The target is a topoisomerase C-terminal repeat-containing protein from Bacilli.

Target sequence: MGSCPLCGQAVVDRKKFYGCQGYQTGCKFTLPKTLLGKKLSSAVVKKLLSGKESGLLKGFVSKKGKRFDARLRLENGSIAFTFPEGAAKREKT

Starting antibody Fv, with VH and VL each numbered sequentially: VH: QVQLVQSGAEVQKPGASVKVSCKASGYTFTDDAINWVRQATGQGLEWMGWMNPKLGTTGYAQKFQGRVTLTRNTSISTAYMELTSLRSEDTAVYYCATDIPDFDEPPRGFQYWGQGTLVTVSS VL: DIQLTQSPSSLSASVGDSVTITCRASQWIYNGLAWYQQRPGKVPEVLIYAASFLASGVPSRFSGSGSGTDFTLTISSLQPEDVATYYCQKDYGNTTTFGQGTRLEIK

Structure prediction before any mutation:
């Protein structure tokens, strides 16, 4: 899939998630295959692991059922959202 | 039965170093990471770092980077934590704990803990 | 570094009550959060791992929920033996961190 942004080891495709090969030895970097109701394509994941922002992804569903669109990026190994100007704020939890 | 048995209490002066041992039994020592956590009296848990016994590789908390060294001797299934340039704020109980990661499953937390080693730093 | 902030810092409740403790991460950590119980004079013990999975031998009155940045531990029907300090732990990425702890007292 690409290089782990935290340790540089390979990120591998597993049944339930994408994970760093260093997982067992201390680097527990993982990415979900589905985020807020939206399946993340391998192309999106590869783009994130290359350090780039994704294209605009449509159809995220917050935990309270609100739909929203956003771009994804990684910040220090964590997923972050970039919202289109004027877009509704994503609800948490 | 998994056991982590730590070395005895230490008293040190400011500026000295301490090395705490953690002897593992009841499992294959090289299969699981050893973590080190400390707790000052009446205070919270503070993670110091992990050490991979098979490879000897480590990861440290930023606060302890440069002062802590985690090592092992695989022939006697023993992990070590060395902390240098001791200050009174380093007075705490120091624990070793197992991290049993499964690559295909979520982490299960630190399942087994040593009994703790009190390190006292007094001026 | 990713910080974990627990709320409340302490609480007091009666046997049979239900309580909720929250843990907030400064960055997204997926589901990489564990909850620990430390009874007075004892070593910590894991209660919940991966945000919501109950550790072996832990009573079902303990439950965990959340993902991303906001997580909760719920203890229903408190028992006298639940007197302890509770910690959340980030178990995501290449380092780990504990929350500052929550002291639970039973009246």
């Amino acid at each position: 899939m690409g290089s782990c942004p935290l340790c540089g080891q390979a990120v591998v495709d597993r049944k339930k998630f994408y994970g760093c090969q260093g997982y067992q030895t201390g680097c527990k970097f993982t990415l979900p295959k589905t985020l807020l109701g939206k399946k993340l394509s391998s192309a999106v994941v590869k783009k994130l692991l290359s350090g780039k922002e994704s294209g605009l992804l449509k159809g995220f569903v917050s935990k309270k059922g609100k739909r929203f669109d956003a771009r994804l990026r990684l910040e220090n190994g964590s997923i972050a959202f970039t919202f289109p100007e004027g877009a509704a704020k994503r609800e948490k939890t | 039965q998994v056991q982590l048995v730590q070395s005895g209490a230490e008293v040190q002066k400011p500026g000295a170093s301490v090395k705490v041992s953690c002897k593992a039994s009841g499992y294959t020592f090289t299969d699981d990471a050893i973590n080190w956590v400390r707790q000052a009296t009446g205070q919270g848990l503070e993670w110091m770092g992990w050490m991979n016994p098979k490879l000897g590789t480590t990861g440290y908390a930023q606060k302890f980077q440069g002062r802590v060294t985690l090592t092992r001797n695989t022939s006697i299934s023993t992990a070590y934590m060395e902390l240098t340039s001791l200050r009174s704020e380093d007075t705490a109980v120091y624990y070793c704990a197992t991290d049993i990661p499964d690559f295909d499953e979520p982490p299960r937390g630190f399942q087994y803990w040593g009994q703790g080693t009190l390190v006292t730093v007094s001026s | 570094d990713i910080q974990l902030t627990q709320s409340p810092s302490s609480l007091s409740a009666s046997v049979g009550d239900s309580v909720t403790i929250t843990c907030r991460a400064s960055q997204w950590i997926y589901n990489g959060l564990a909850w620990y119980q430390q009874r007075p004079g004892k070593v910590p013990e894991v209660l919940i791992y991966a945000a919501s999975f109950l550790a072996s031998g832990v009573p079902s009155r303990f439950s965990g929920s959340g993902s991303g940045t906001d997580f909760t531990l719920t203890i229903s029907s408190l028992q006298p033996e639940d007197v302890a300090t509770y910690y959340c732990q980030k178990d995501y990425g290449n380092t780990t961190t504990f929350g500052q702890g929550t002291r639970l007292e039973i009246k």

All structures and binding changes described here are computed predictions, and none has been checked by measurement.

## VH Asp31Glu

What does Asp31Glu do in CDR-H1?

Prediction: Binding is expected to stay about the same. Aspartate only grazes target Gln24, and the longer glutamate brushes Gln24 and Thr25 with the same charge and no firm contact. The starting design is kept.

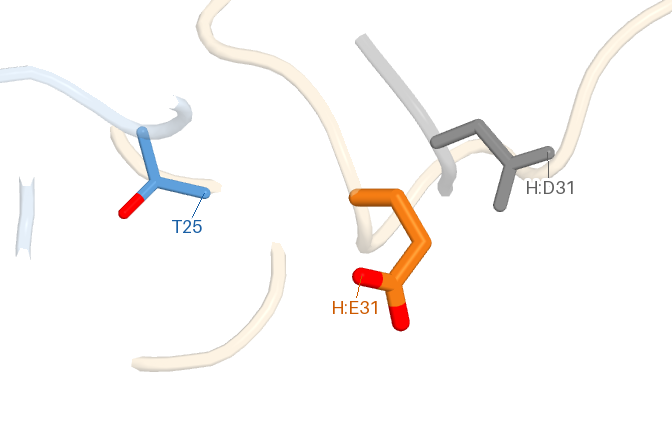
VH Asp31Glu beside target Thr25, with the old side chain in gray, the new one in orange and the target in blue. In every panel, a dashed line is a polar contact in that particular model; the description keeps to bonds found in a majority of the models.

## VH Pro107Gly and VL Trp28Gly

What happens when Pro107Gly in CDR-H3 is paired with Trp28Gly in CDR-L1?

Prediction: Computed affinity falls sharply. The proline rested on target Tyr23 and Lys28, while the tryptophan covered Leu31, Pro32, Ser78 and Ile79. Glycine has no side chain to replace either, and the mutant cannot be placed reliably on the target. The two effects are inseparable here, and neither mutation is kept.

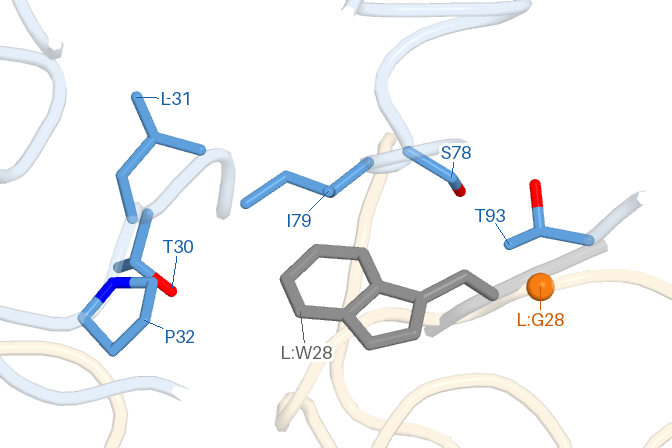
VL Trp28Gly with target Leu31, Pro32, Ser78 and Ile79.

## VL Gly93Lys

How does Gly93Lys in CDR-L3 fare?

Prediction: The mutant is predicted to bind more weakly. The glycine made a backbone-to-backbone hydrogen bond with target Lys28. With lysine there is no dependable model of the complex, but a side chain may crowd this close approach of the two backbones. Glycine stays.

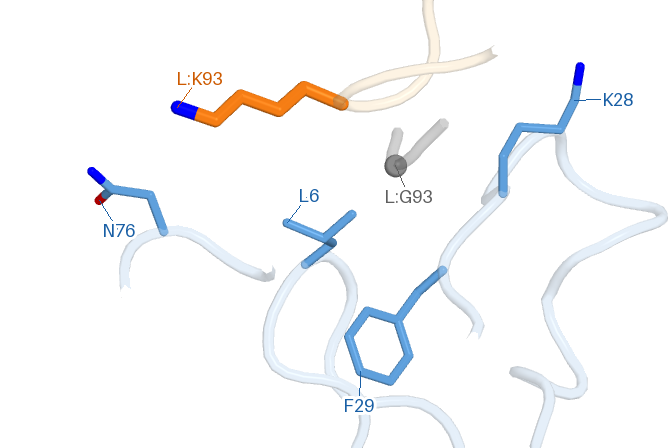
VL Gly93Lys with target Leu6, Lys28, Phe29 and Asn76.

## VH Phe103Met and VL Asn94Leu

What comes of combining Phe103Met in CDR-H3 with Asn94Leu in CDR-L3?

Prediction: Modelled binding is improved. VH Phe103 lay against target Val12, Arg14, Cys20, Gln21 and Tyr23, whereas the flexible methionine meets Arg14 and Gln24. VL Leu94 gives up asparagine's hydrogen bond to the target Leu6 backbone but still packs against Leu6 and Cys27, a nonpolar pair that plausibly suits it. Either mutation could be responsible, and both are carried forward.

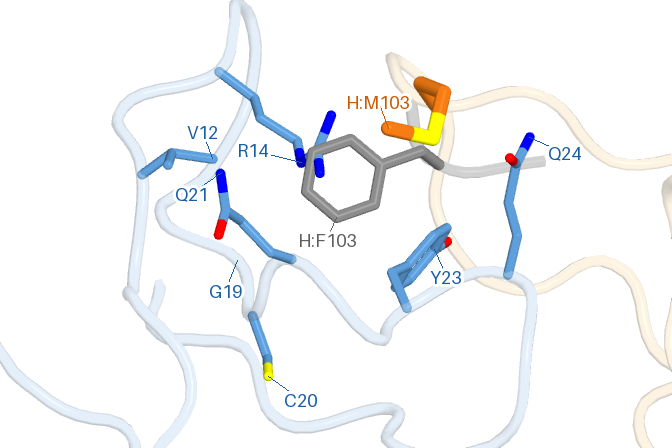
VH Phe103Met with target Val12, Arg14, Tyr23 and Gln24.

## VH Pro101Leu

What is the effect of Pro101Leu in CDR-H3?

Prediction: Computed affinity rises. Proline simply leaned on target Gln24. Leucine keeps that contact, adds a backbone hydrogen bond to Gln24 and reaches target Lys28. Removing the proline ring frees the backbone, which may let the loop settle more comfortably. This mutant becomes the best design so far.

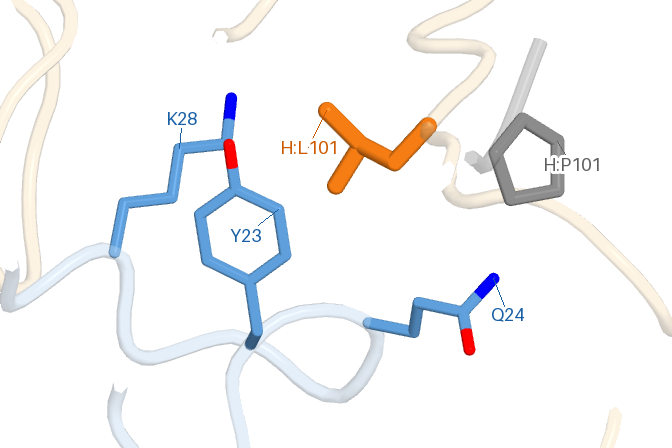
VH Pro101Leu with target Tyr23, Gln24 and Lys28.

## VH Asp104Gly

How does the design respond to Asp104Gly in CDR-H3?

Prediction: Modelled binding is greatly reduced, and no convincing bound arrangement emerges. The aspartate only skimmed target Arg14, Lys15, Lys16 and Phe17, so lost contacts hardly explain the size of the drop. Glycine may make the loop too flexible. The mutation is set aside.

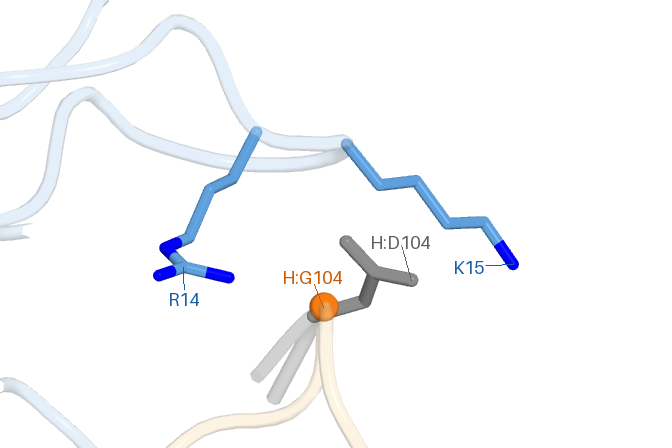
VH Asp104Gly with target Arg14 and Lys15.

## VL Leu94Thr

What does Leu94Thr do in CDR-L3?

Prediction: This mutant is predicted to bind much more weakly. Leucine spanned target Leu6 and Cys27, but the shorter, more polar threonine reaches only Cys27. Elsewhere, VH Trp50 and Asn52 rearrange their contacts around target Thr25 and Gly26, and VH Leu101 loses target Lys28. The patch seems to prefer leucine's nonpolar reach, and leucine is retained.

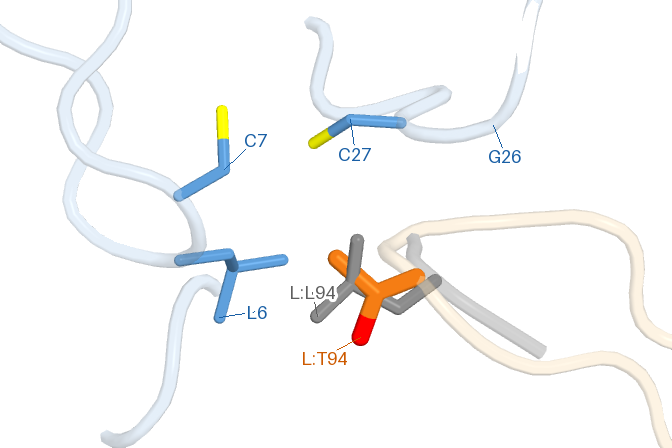
VL Leu94Thr with target Leu6, Cys7, Gly26 and Cys27.

## VL Tyr30Ile and VL Leu94Ile

What happens with Tyr30Ile in CDR-L1 alongside Leu94Ile in CDR-L3?

Prediction: Expected affinity falls steeply. The tyrosine lay against target Thr30 and Pro32, and the leucine against Leu6 and Cys27. Isoleucine is hydrophobic, but it branches next to the backbone and may mimic neither shape. The mutant's placement is uncertain, and the loss cannot be assigned to one mutation. Both are dropped.

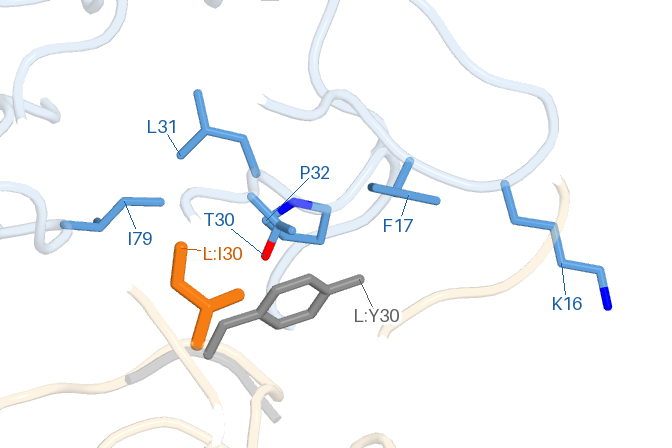
VL Tyr30Ile with target Phe17, Thr30, Leu31 and Pro32.

## VL Trp28Gly

What does Trp28Gly in CDR-L1 do by itself?

Prediction: Computed binding is strongly reduced. The tryptophan covered target Leu31, Pro32, Ser78 and Ile79 and made a backbone hydrogen bond to Ser78. Without it, the complex cannot be modelled with confidence. Its broad ring probably matters because it buries this largely hydrophobic patch. Tryptophan stays.

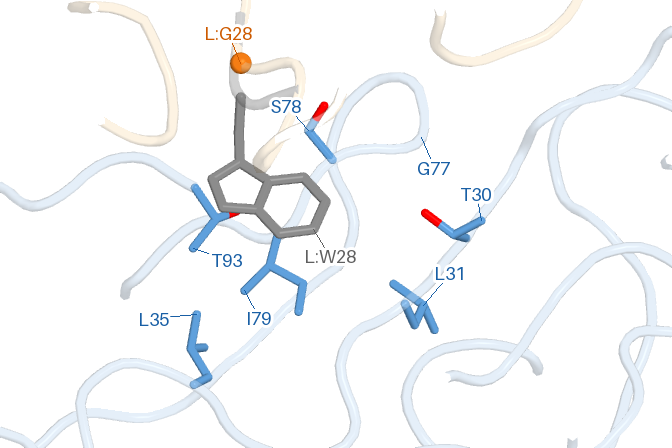
VL Trp28Gly with target Leu31, Leu35, Ser78 and Ile79.

## VH Pro107Phe

How does Pro107Phe in CDR-H3 fare?

Prediction: The mutant is predicted to bind more tightly. Proline sat against target Tyr23, while phenylalanine reaches Thr30, and neighboring VH Pro106 now meets target Phe17. In exchange, VH Leu101 loses its packing with target Lys28, VH Met103 leaves target Gln24, and VH Glu105 loses a backbone hydrogen bond to target Tyr23. The new fit apparently outweighs those losses, and the mutation is carried forward.

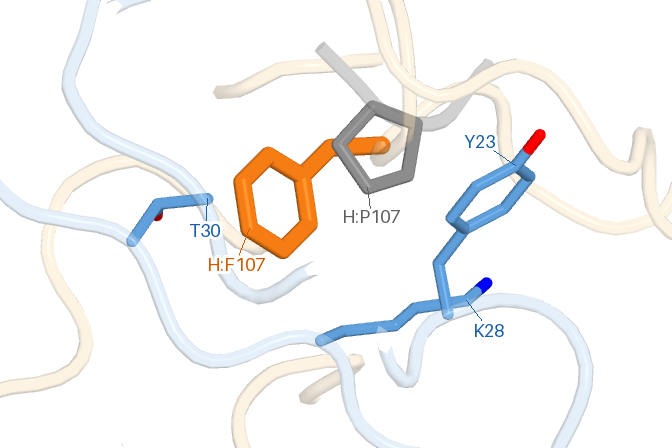
VH Pro107Phe with target Tyr23, Lys28 and Thr30.

## VL Trp28Gly and VL Leu94Asn

What follows from Trp28Gly in CDR-L1 together with Leu94Asn in CDR-L3?

Prediction: There is a large fall in computed affinity. The pair removes the ring from the target's Leu31 and Ile79 patch and returns a polar side chain to the position facing Leu6 and Cys27. No trustworthy bound structure results. Trp28Gly was very costly alone, so this says little about asparagine. Neither is kept.

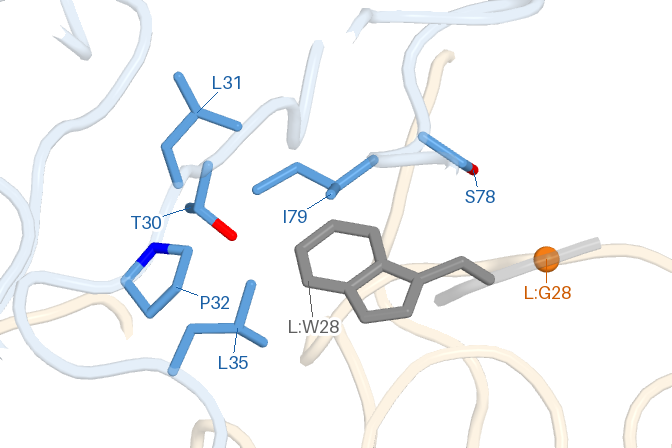
VL Trp28Gly with target Leu31, Pro32, Leu35 and Ile79.

## VH Met103Phe and VL Trp28Gly

What if Met103Phe in CDR-H3 accompanies Trp28Gly in CDR-L1?

Prediction: Much weaker binding is expected. Methionine touched target Arg14, Gln21 and Tyr23, and phenylalanine spreads across Val12, Arg14, Gly19, Cys20 and Tyr23. VL Gly28 keeps the backbone hydrogen bond to target Ser78 but loses the tryptophan's packing, which is the likelier cause given its effect alone. The best design so far is unchanged.

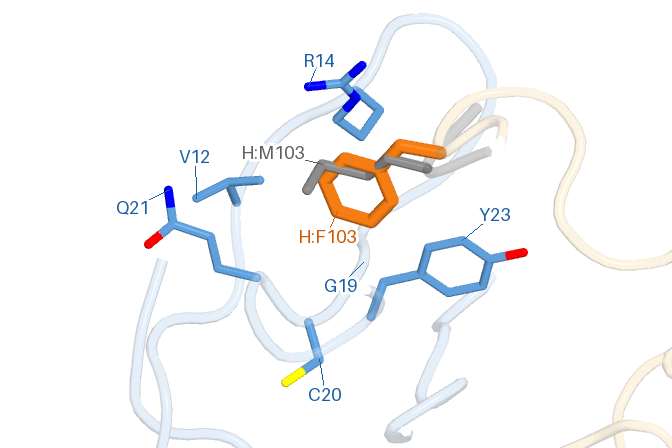
VH Met103Phe with target Val12, Arg14, Gly19, Cys20, Gln21 and Tyr23.

## VH Asp104Phe

What is the effect of Asp104Phe in CDR-H3?

Prediction: Modelled affinity rises. The aspartate made only glancing contact with target Arg14 and Phe17, whereas phenylalanine packs against Arg14. An aromatic ring can lie along an arginine side chain, which may be worth more than a loosely placed opposite charge. VL Gln27 loses its hydrogen bond to target Ser78, and VL Asp91 loses packing with target Lys28 while keeping the salt bridge. This is now the best design so far.

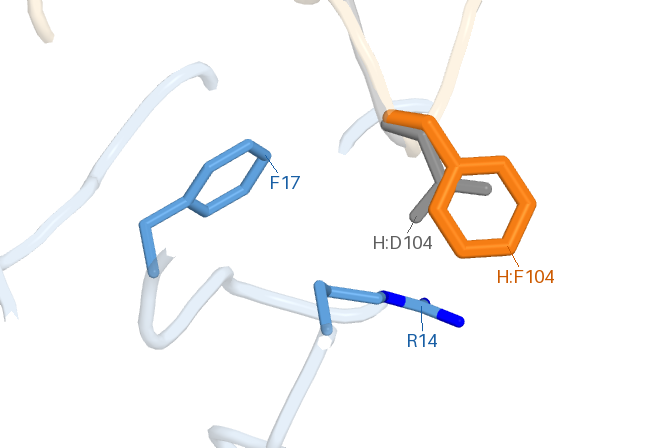
VH Asp104Phe with target Arg14 and Phe17.

## VL Gly93Thr

How does the design respond to Gly93Thr in CDR-L3?

Prediction: Computed binding is greatly reduced, and the mutant has no well-defined position on the target. Threonine is uncharged and smaller than lysine, yet both do worse than glycine. That suggests the backbone hydrogen bond with target Lys28 depends on glycine's small size or its unusual backbone freedom. Glycine is retained.

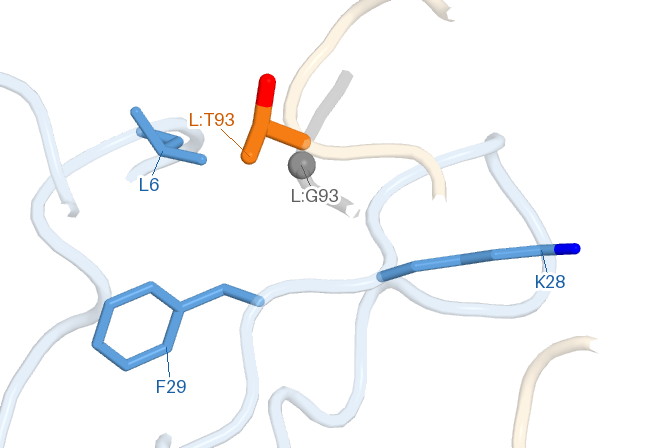
VL Gly93Thr laid onto the earlier design's pose, with target Leu6, Lys28 and Phe29.

## VH Leu101Thr

What does Leu101Thr do in CDR-H3?

Prediction: The mutant is predicted to bind far more weakly. Direct contacts do not explain this, since leucine by now only grazes target Tyr23 and threonine only grazes Gln24. The effect may be indirect: VH Met103 loses target Arg14 and Tyr23, and VH Leu55 loses target Gln24, although VH Phe104 and VL Asp91 gain packing with target Lys15 and Lys28, respectively. Leucine, which perhaps supports the loop's shape, stays.

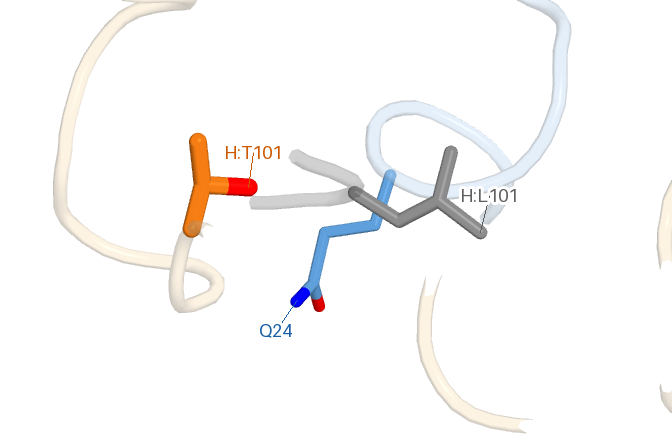
VH Leu101Thr with target Gln24, the old binder laid onto the new pose.

## VL Trp28Gly with the changed CDR-H3

What does Trp28Gly in CDR-L1 do now that VH carries Phe104 and Phe107?

Prediction: Expected affinity falls sharply. The backbone hydrogen bond to target Ser78 survives, but the packing against Leu31, Pro32, Ser78 and Ile79 disappears, and VH Phe104 loses target Arg14. The value of this position therefore seems to lie mainly in the ring. The mutation is not kept.

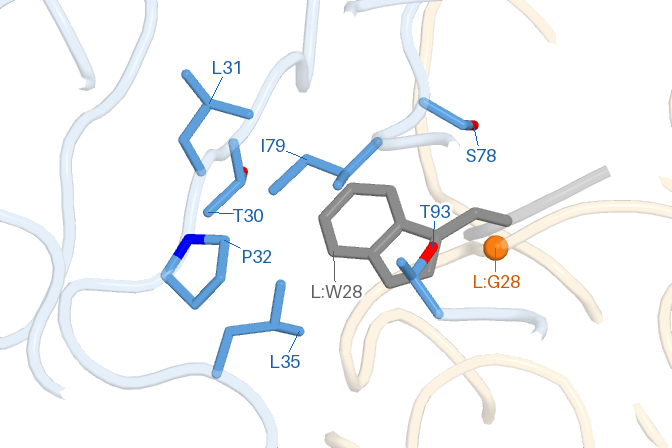
VL Trp28Gly with target Thr30, Leu31, Pro32, Ser78 and Ile79.

## VH Met103Tyr

How does Met103Tyr in CDR-H3 fare?

Prediction: Modelled binding is essentially unchanged. Tyrosine rests on target Arg14 and Tyr23 as methionine did, and adds a backbone hydrogen bond to Arg14. Meanwhile, VH Phe104 trades target Arg14 for Lys15, so the gains and losses may cancel. Methionine stays.

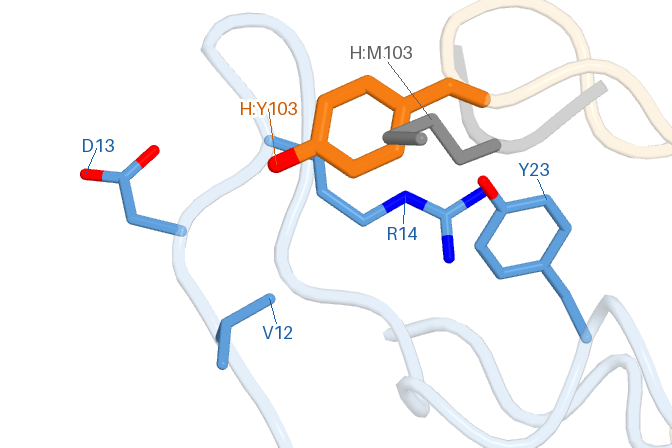
VH Met103Tyr with target Val12, Asp13, Arg14 and Tyr23.

## The best design overall

The best design carries VH Pro101Leu, Phe103Met, Asp104Phe and Pro107Phe together with VL Asn94Leu. It is predicted to bind far more tightly than the starting design, and its interface is modelled with confidence.

Its sequence: VH: QVQLVQSGAEVQKPGASVKVSCKASGYTFTDDAINWVRQATGQGLEWMGWMNPKLGTTGYAQKFQGRVTLTRNTSISTAYMELTSLRSEDTAVYYCATDILDMFEPFRGFQYWGQGTLVTVSS VL: DIQLTQSPSSLSASVGDSVTITCRASQWIYNGLAWYQQRPGKVPEVLIYAASFLASGVPSRFSGSGSGTDFTLTISSLQPEDVATYYCQKDYGLTTTFGQGTRLEIK

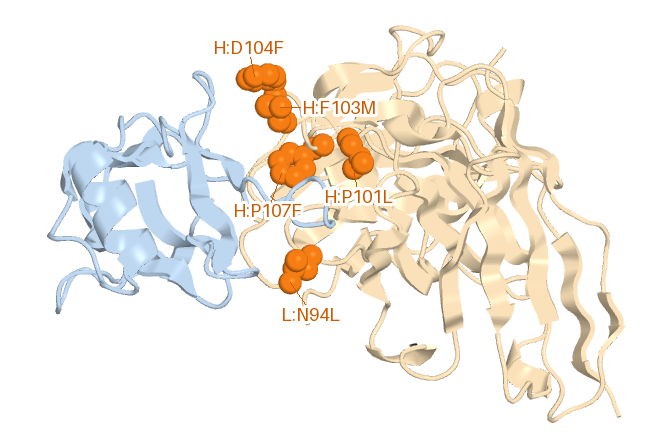
The whole final complex, with the target in pale blue, the binder in pale orange and the side chains that differ from the start as orange spheres.

## What this target wants from a binder

In VL, the predictions favor tryptophan at 28 over the target's Leu31, Pro32 and Ile79, glycine at 93 against the backbone of target Lys28, and leucine at 94 on target Leu6 and Cys27. Target Lys28 also forms salt bridges with VH Asp99 and VL Asp91, while VH Trp50 and VL Tyr30 and Tyr92 add aromatic packing, though none of these binder residues was varied alone.

In CDR-H3, the predictions favor sizeable nonpolar side chains: leucine at VH 101, phenylalanine at VH 104 against target Arg14, and phenylalanine at VH 107 against target Lys28 and Thr30. VH 103 takes methionine or tyrosine about equally well, and peripheral VH 31 accepts either acidic residue.

The changes to avoid, by these predictions, are glycine at VL 28 or VH 104, threonine in place of leucine at VL 94 or VH 101, and lysine or threonine at VL 93. Light contact is no guarantee that a position is free to change: VH 101 and VH 104 each hardly met the target when a mutation there sharply reduced predicted binding.